Q: The target is a toxin from Alphaproteobacteria, possibly a single domain of it.

Target sequence: MPEGKLERYRLTLAAQADLAAIWIYTAETWSAAQAEAYVGGIRRTLDLLLAHPLMARERTEIDPPVRIHRHRAHLIVYRVEAPYLVVIRIRHGHEDWLEDPYGGAGES

Starting minibinder sequence: RSFYEYVFAFNSPFFIDFLLDYVFRKLKKSKLSPSEVKKIRSRLRSAAKKAESSGDESSYEAFMDAVRDAFSKLGDRKLLEYFLKFFLSWSSQ

Predicted complex (target, then binder):
């Protein structure tokens, strides 16, 4: 466990757009209530990752390295950049995330 | 905290383009007349371009007014309200 607590998570602009897309897709497919429940679940998983940022192994085969945590159908792609947990993308598990884990998000 | 920045990030080109693309897809599937669709697309495209180039608050609000108008005409105004409420609530917690 890192000695310094991470103070908060930060989402790249791409990760923010990923959340918006997930919410709208879920609301259109099922309901606004289900969108709130599912994306609310992602929010709680971000809180878990903030408390335990090293629980997912670092994927050094990717440069710069990322950590990947699954939340149901989605993969949370993040880095630890103290004092922040930086959420880079929230990708659907069927996407080609291994070929492009940053998806243009790295500098936003 | 990132939620405050998230609220301001709603005026980013990334998010503006997301909303623009979403509304355009909904318009393609809508029962609105071709004339209405053309007017909505024109307003949205113009407002998005201004918001992305200037980045000021008034151009962003003009874009959001165009988005709200489009959602109303599509019968989806309540969906937009739930969406904004959810993400603003996230920002305030």
């Amino acid at each position: 466990m890192p000695e310094g607590k991470l103070e908060r998570y930060r989402l790249t602009l791409a990760a923010q757009a990923d959340l918006a897309a997930i919410w709208i897709y879920t609301a259109e497919t099922w309901s606004a209530a289900q969108a709130e429940a599912y994306v609310g679940g992602i929010r709680r998983t971000l809180d878990l990752l903030l408390a335990h940022p090293l629980m997912a192994r670092e994927r050094t085969e990717i440069d710069p390295p990322v950590r990947i945590h699954r939340h149901r159908a989605h993969l949370i792609v993040y880095r630890v950049e103290a004092p922040y947990l930086v959420v880079i993308r929230i990708r659907h598990g069927h996407e080609d995330w291994l070929e492009d884990p940053y998806g243009g998000a790295g500098e936003s | 905290r990132s939620f405050y920045e998230y609220v301001f990030a709603f005026n980013s080109p990334f998010f503006i383009d997301f909303l623009l693309d979403y509304v355009f897809r909904k318009l393609k599937k809508s029962k609105l007349s071709p004339s209405e669709v053309k007017k909505i697309r024109s307003r949205l495209r113009s407002a998005a371009k201004k918001a992305e180039s200037s980045g000021d608050e008034s151009s962003y609000e003009a874009f959001m007014d165009a988005v709200r108008d489009a959602f109303s005409k599509l019968g989806d105004r309540k969906l937009l309200e739930y969406f904004l409420k959810f993400f603003l609530s996230w920002s305030s917690q």

A: All structures and binding effects here come from prediction, not laboratory measurement.

Q: Is p.Tyr6His + p.Phe18Tyr + p.Phe83Lys in the binder likely to strengthen binding?

A: No, it probably weakens it greatly. In the starting design, loop residue Tyr6 has no steady contact, Phe18 in helix 1 rests on the target's Ala20, Ala21 and Ile24, and Phe83 in helix 4 covers its Ala20, Trp23 and Ile24. The variant cannot be placed confidently. A hydroxyl and a charge may suit this nonpolar patch poorly, though their effects cannot be separated. The starting design remains the incumbent.

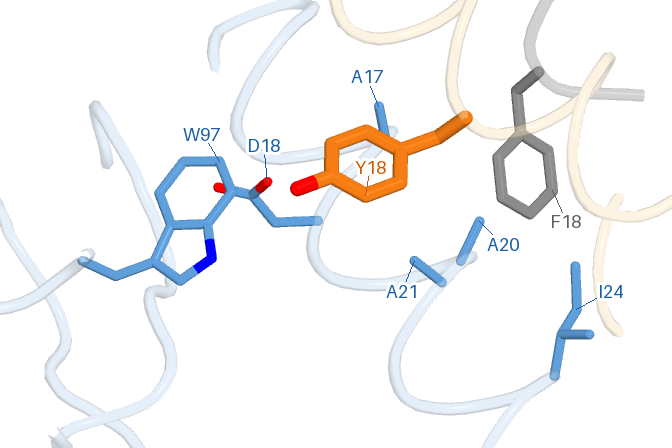
Binder p.Phe18Tyr near target Ala20, Ala21 and Ile24, with the old side chain gray, the new one orange and target residues blue. Dashes in these pictures mark polar contacts in a single prediction; the description keeps to bonds found in a majority of the models.

Q: Does p.Phe14Met + p.Phe87Tyr do anything to binding at all?

A: Yes, it is predicted to weaken it, and is dropped. In helix 1, Met14 touches the target's Leu13 instead of its Ala14 and Ala17. In helix 4, Phe87 lies against target Leu19, Ala20, Trp23 and Val39, whereas Tyr87 has no stable contact. The binder shifts, separating its Phe86 from target Glu36 and breaking its Trp90 hydrogen bond to target Tyr9. The added hydroxyl may fit badly among hydrophobic neighbours.

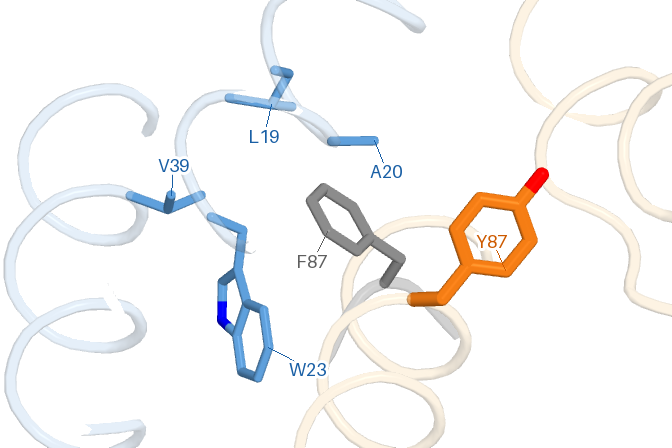
Binder p.Phe87Tyr beside target Leu19, Ala20, Trp23 and Val39.

Q: Summarise the binding consequence of p.Tyr6Gln + p.Phe87Leu.

A: Reduced predicted binding, so the incumbent stays. Binder position 6 has no steady contact either way. Leu87 is hydrophobic but loses the ring's packing, perhaps because it is too short. The same Phe86 and Trp90 interactions disappear, although binder Phe10 gains target Gln16 and Phe86 gains target Leu19.

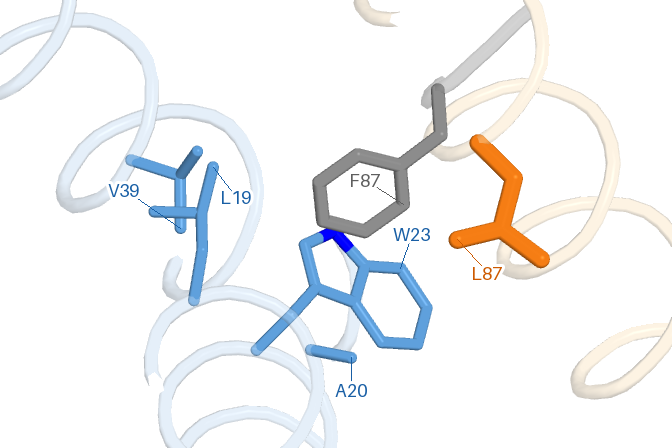
Binder p.Phe87Leu beside target Leu19, Ala20, Trp23 and Val39.

Q: Does the p.Phe3Leu + p.Asn11Asp + p.Tyr22Gln variant enhance binding?

A: Yes, in the model, and it becomes the incumbent. Binder loop positions 3 and 11 make no steady contact before or after. In helix 1, Tyr22 touches target Ile24 and Glu28, hydrogen bonding to the latter; Gln22 keeps only Ile24. Binder Arg25 now forms a salt bridge with Glu28. That charge pairing may outweigh the lost hydrogen bond, but no single mutation can be credited.

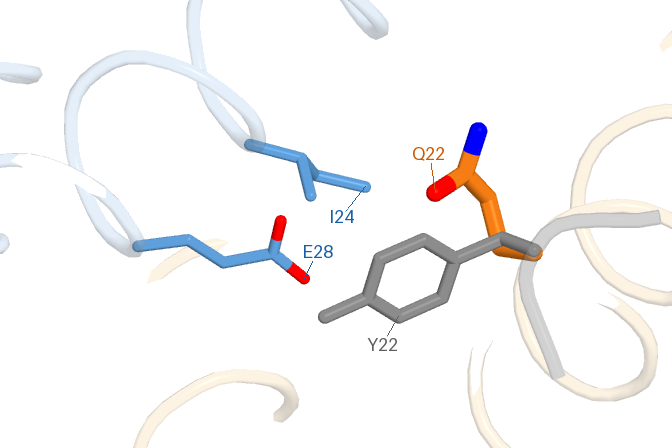
Binder p.Tyr22Gln beside target Ile24 and Glu28.

Q: Is p.Phe18Ile + p.Phe83Leu + p.Phe86His likely to strengthen binding?

A: No, it probably weakens it sharply, and is discarded. The incumbent's Phe18 and Phe83 share target Ala20 and Ile24, while its Phe86 in helix 4 spans target Trp23, Glu36 and Val39. No reliable pose emerges for the variant. Smaller aliphatic side chains and a more polar ring plausibly cover this surface less well.

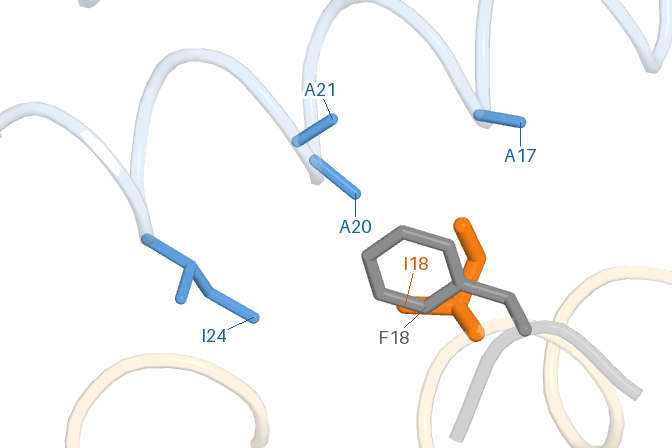
Binder p.Phe18Ile, overlaid on the earlier design's pose, near target Ala20, Ala21 and Ile24.

Q: Does p.Phe14Tyr + p.Gln22Met + p.Arg25His affect binding?

A: Yes, it is expected to weaken it, so the incumbent stands. Binder Phe14 now touches only target Leu13, and Tyr14 adds target Ala14 and Ala17. Met22 keeps Gln22's contact with target Ile24. However, His25, shorter than arginine and mostly uncharged, loses the bridge to target Glu28, and binder Phe18 leaves Ile24. Those losses may outweigh the extra packing.

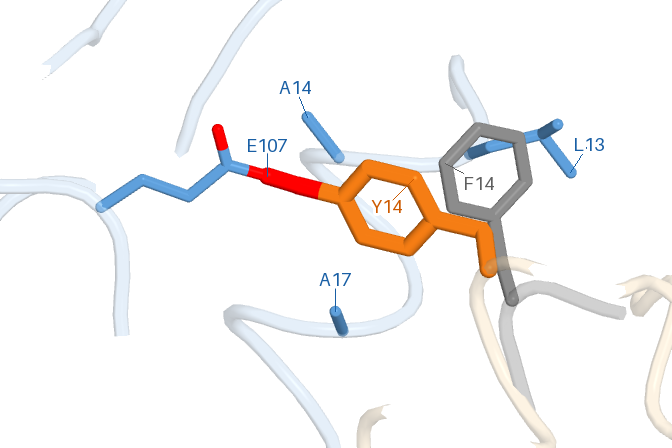
Binder p.Phe14Tyr beside target Leu13, Ala14 and Ala17.

Q: What is the binding consequence of p.Phe8His + p.Leu79Phe?

A: Greatly reduced binding in the prediction, and neither mutation is kept. The incumbent's loop residue Phe8 leans on target Gln16, and its Leu79 in helix 4 meets target Trp23. The variant's placement is uncertain. A bulkier residue could crowd Trp23, or histidine could unsettle the loop.

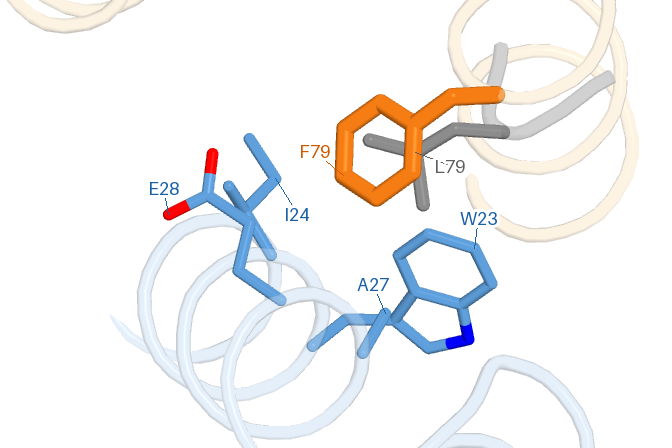
Binder p.Leu79Phe near target Trp23, Ile24, Ala27 and Glu28.

Q: Does p.Tyr6Arg + p.Leu79Phe enhance binding?

A: No, modelled binding falls steeply, and the incumbent holds. Binder Tyr6, which touches target Tyr9 in the incumbent, gives way to a flexible, charged residue, and again no dependable pose appears. Sharing Phe79 with the previous variant makes crowding at target Trp23 more plausible, though neither tests it alone.

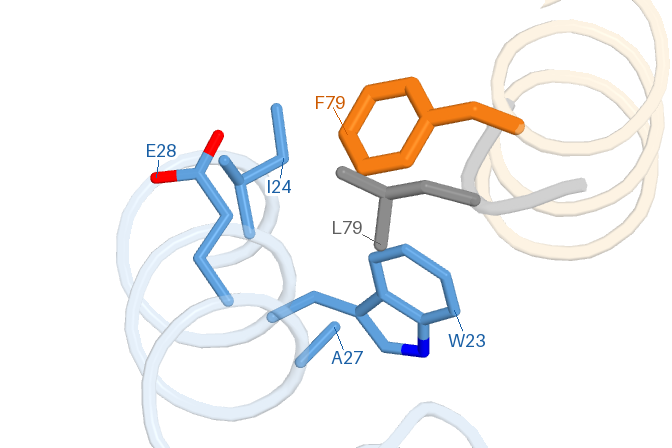
Binder p.Leu79Phe beside target Trp23, Ile24, Ala27 and Glu28.

Q: Is p.Tyr6Arg + p.Val7Leu + p.Phe87Leu likely to strengthen binding?

A: No, it probably weakens it severely, and is set aside. The binder's Tyr6 contact with target Tyr9, Val7's faint touch on target Gln16 and Phe87's packing on target Leu19, Ala20 and Trp23 all vanish. The pose moves: binder Asp11 gains target Leu13, but the Phe8–Gln16, Arg25–Glu28 and Phe86–Glu36 binder–target pairs separate. Leucine again seems a poor substitute for the ring at 87.

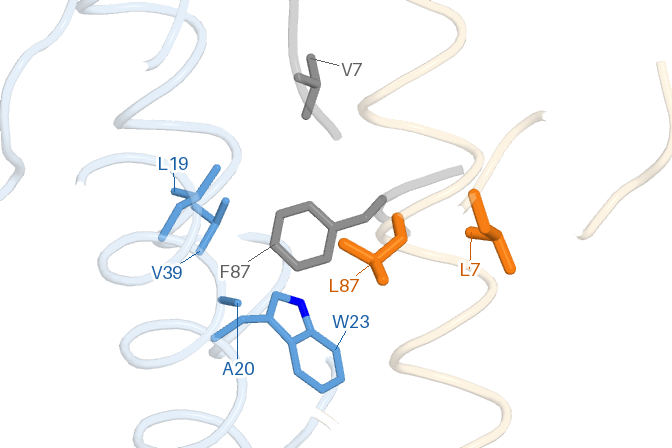
Binder p.Phe87Leu and p.Val7Leu, with target Leu19, Ala20, Trp23 and Val39.

Q: Does p.Val7Phe + p.Arg25Asn do anything to binding?

A: Yes, it is predicted to weaken it greatly, leaving the incumbent in place. Binder Val7 only grazes target Gln16, while Arg25 pairs with target Glu28. The variant has no trustworthy pose. Neutral asparagine cannot supply that salt bridge, although the larger loop residue could also contribute.

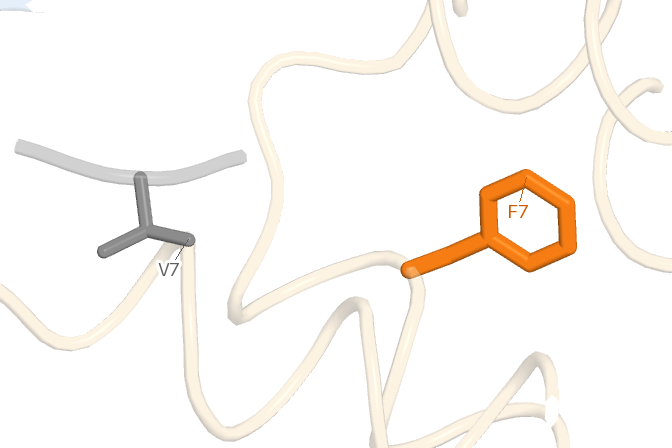
Binder p.Val7Phe, overlaid on the earlier design's pose, with no target residue close enough to draw.

Q: Summarise what p.Phe14Met + p.Ser89Asp means for binding.

A: Enhanced predicted binding, making this the incumbent. Binder Met14 keeps Phe14's contact with target Leu13 and adds target Ala17. In helix 4, Ser89 has no steady partner, while Asp89 just brushes target Arg43. Methionine's flexibility and aspartate's complementary charge may each help. Met14 also appears in the weaker Tyr87 variant, which suggests that its companion mutation or the different background matters there.

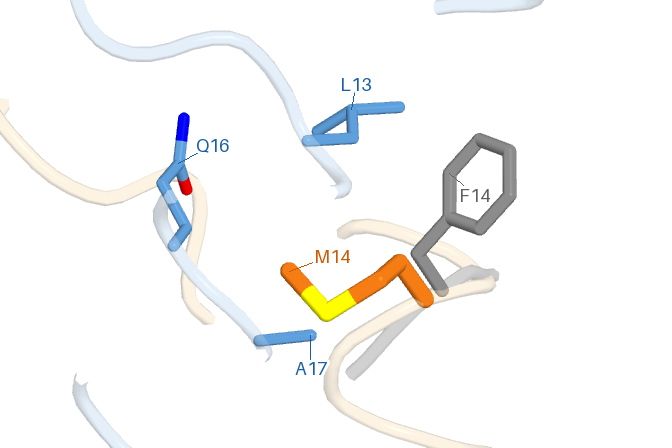
Binder p.Phe14Met beside target Leu13, Gln16 and Ala17.

Q: Does p.Glu5Gln + p.Phe15Ile + p.Tyr82Arg enhance binding?

A: Yes, it is computed to, and all these mutations carry forward. In helix 4, Arg82 preserves Tyr82's packing on target Trp23 and Ala32 and adds a salt bridge to target Glu36. Arginine's hydrocarbon stem and charged tip plausibly suit this border between nonpolar and acidic surface, though its effect is not isolated.

Binder loop position 5 stays without steady contact, and Ile15 in helix 1 gives up Phe15's hold on target Gln16 and Ala20. The loop's contacts rearrange: binder Phe8 leaves target Leu11, Gln16 and Leu19, Phe10 gains Gln16, and Asp11 gains target Leu13 and a backbone hydrogen bond with Gln16.

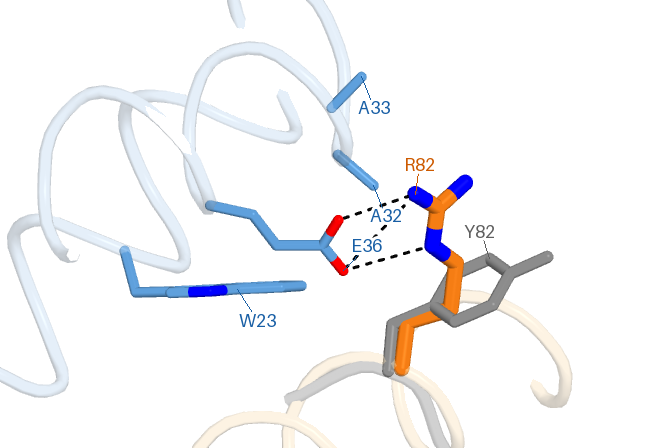
Binder p.Tyr82Arg beside target Trp23, Ala32 and Glu36.

Q: Is p.Phe10Leu + p.Phe87Gly + p.Gln93Glu likely to strengthen binding?

A: No, it probably weakens it substantially, and is not retained. Binder Leu10 keeps target Gln16, adding a backbone hydrogen bond, and trades target Ala20 for Ala17. At the binder's end, Glu93 packs and forms a salt bridge with target Arg43, which Gln93 only skims. But Gly87 abandons target Leu19, Trp23 and Val39, and binder Asp11 loses its links to target Leu13 and Gln16. Binder Phe8 moves onto Leu19, Ala20 and Trp23, apparently without compensating. Glycine may both leave a gap and loosen the helix.

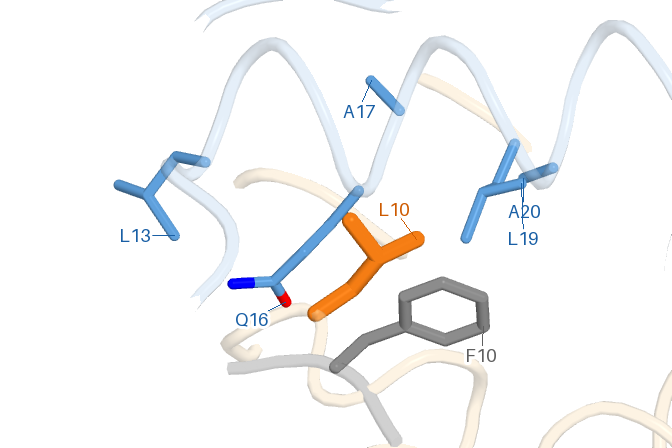
Binder p.Phe10Leu near target Gln16, Ala17 and Ala20.

Q: Does p.Ala9Gly + p.Asp21Lys + p.Met64Ile change binding at all?

A: Yes, it is predicted to strengthen it, and takes over as incumbent. The binder's Gly9 loses Ala9's marginal loop contact with target Gln16. Positions 21 in helix 1 and 64 in helix 3 have no steady target contact before or after. The contacts do not explain this gain.

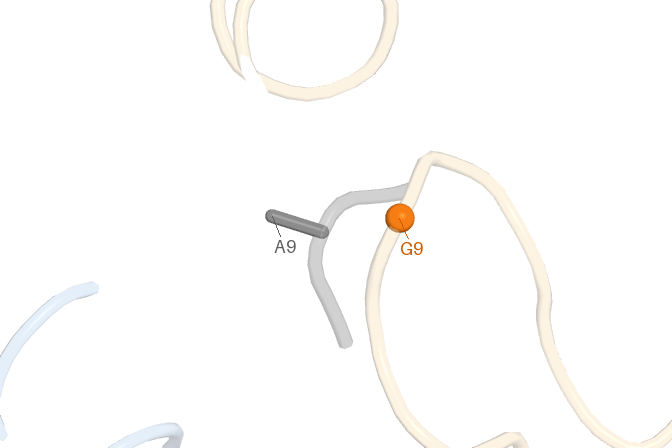
Binder p.Ala9Gly, with no target residue near enough to draw.

Q: What is the binding consequence of p.Phe10Leu + p.Leu79Ala?

A: Much reduced modelled binding, so the incumbent is unchanged. Its Phe10 lies on target Gln16 and Ala20, and its Leu79 on target Trp23. With both shrunk, no confident placement is found. Lost hydrophobic coverage is a reasonable guess; together with the Phe79 variants, this suggests that position 79 is sensitive to size in both directions.

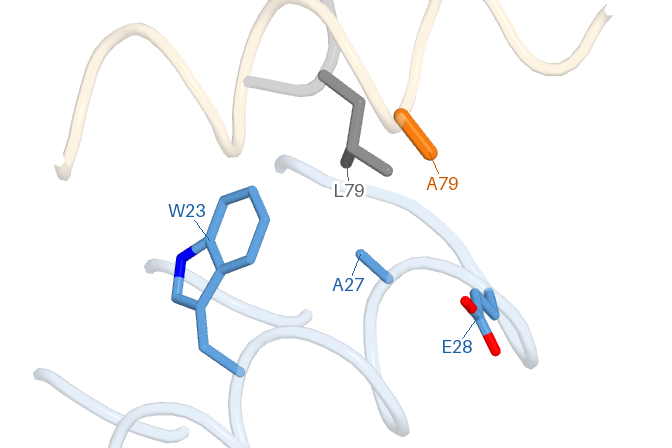
Binder p.Leu79Ala near target Trp23, Ala27 and Glu28.

Q: Does p.Leu79Ile + p.Phe87Tyr + p.Asp89Ile enhance binding?

A: No, predicted binding drops markedly, and the incumbent stays. Binder Ile79 only grazes target Trp23, Ile24 and Ala27, so shape may matter alongside size. Tyr87 exchanges packing on target Leu19, Trp23 and Val39 for a faint touch on Gln16, and Ile89 loses Asp89's slight contact with target Arg43. Binder Phe86 gains Leu19 but leaves target Glu36, and the backbone hydrogen bonds linking binder Asp11 to Gln16 and Trp90 to Arg43 disappear.

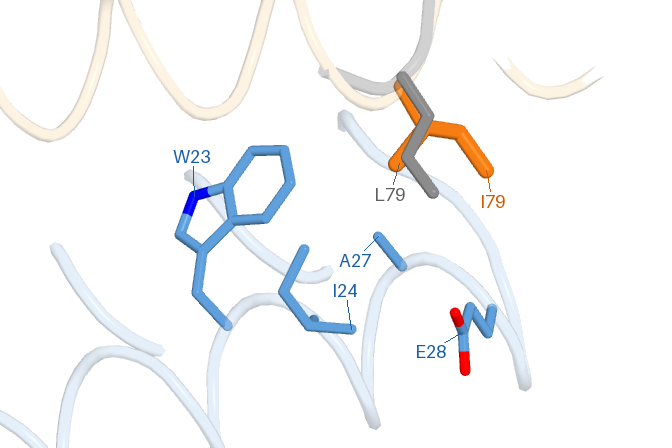
Binder p.Leu79Ile beside target Trp23, Ile24 and Ala27.

Q: Which design is best overall?

A: The incumbent, with a confidently modelled interface and far better predicted binding than the start. It carries p.Phe3Leu + p.Glu5Gln + p.Ala9Gly + p.Asn11Asp + p.Phe14Met + p.Phe15Ile + p.Asp21Lys + p.Tyr22Gln + p.Met64Ile + p.Tyr82Arg + p.Ser89Asp.

Final sequence: RSLYQYVFGFDSPMIIDFLLKQVFRKLKKSKLSPSEVKKIRSRLRSAAKKAESSGDESSYEAFIDAVRDAFSKLGDRKLLERFLKFFLDWSSQ

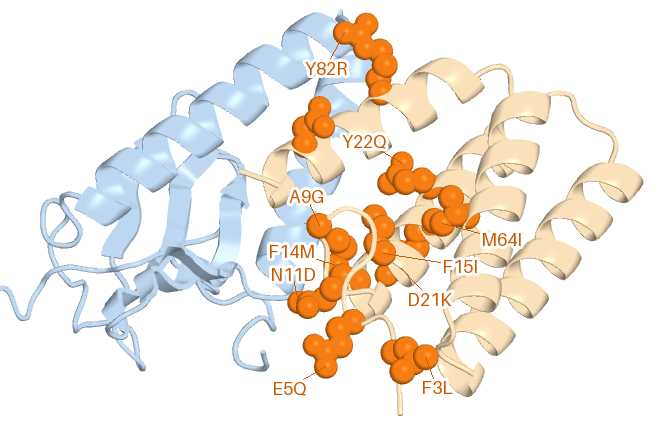
The final complex, with the target pale blue, the binder pale orange and side chains differing from the start as orange spheres.

Q: What does this target want from a binder?

A: The predictions favor a hydrophobic centre: binder Phe18, Phe83, Phe86 and Phe87, with Leu79, covering the target's surface around Leu19, Ala20, Trp23, Ile24 and Val39. Binder Trp90, never varied, extends this to target Arg43 and Leu46. Nearby, binder Phe10 and Met14 provide nonpolar packing around target Gln16 and Ala17, while Asp11 hydrogen bonds to Gln16.

At the rim, they favor long, positive side chains: binder Arg25 and Lys26 facing target Glu28, and Arg82 facing Glu36. Polar Gln93 hydrogen bonds to target Arg43.

Because mutations come in groups, individual preferences remain inferences. Still, the predictions argue against shrinking the central rings or making them polar, removing Arg25's charge, and replacing Phe10 or Leu79. Above all, they favor keeping Phe87: every replacement loses its packing, and an added salt bridge elsewhere does not rescue the variant lacking a side chain there.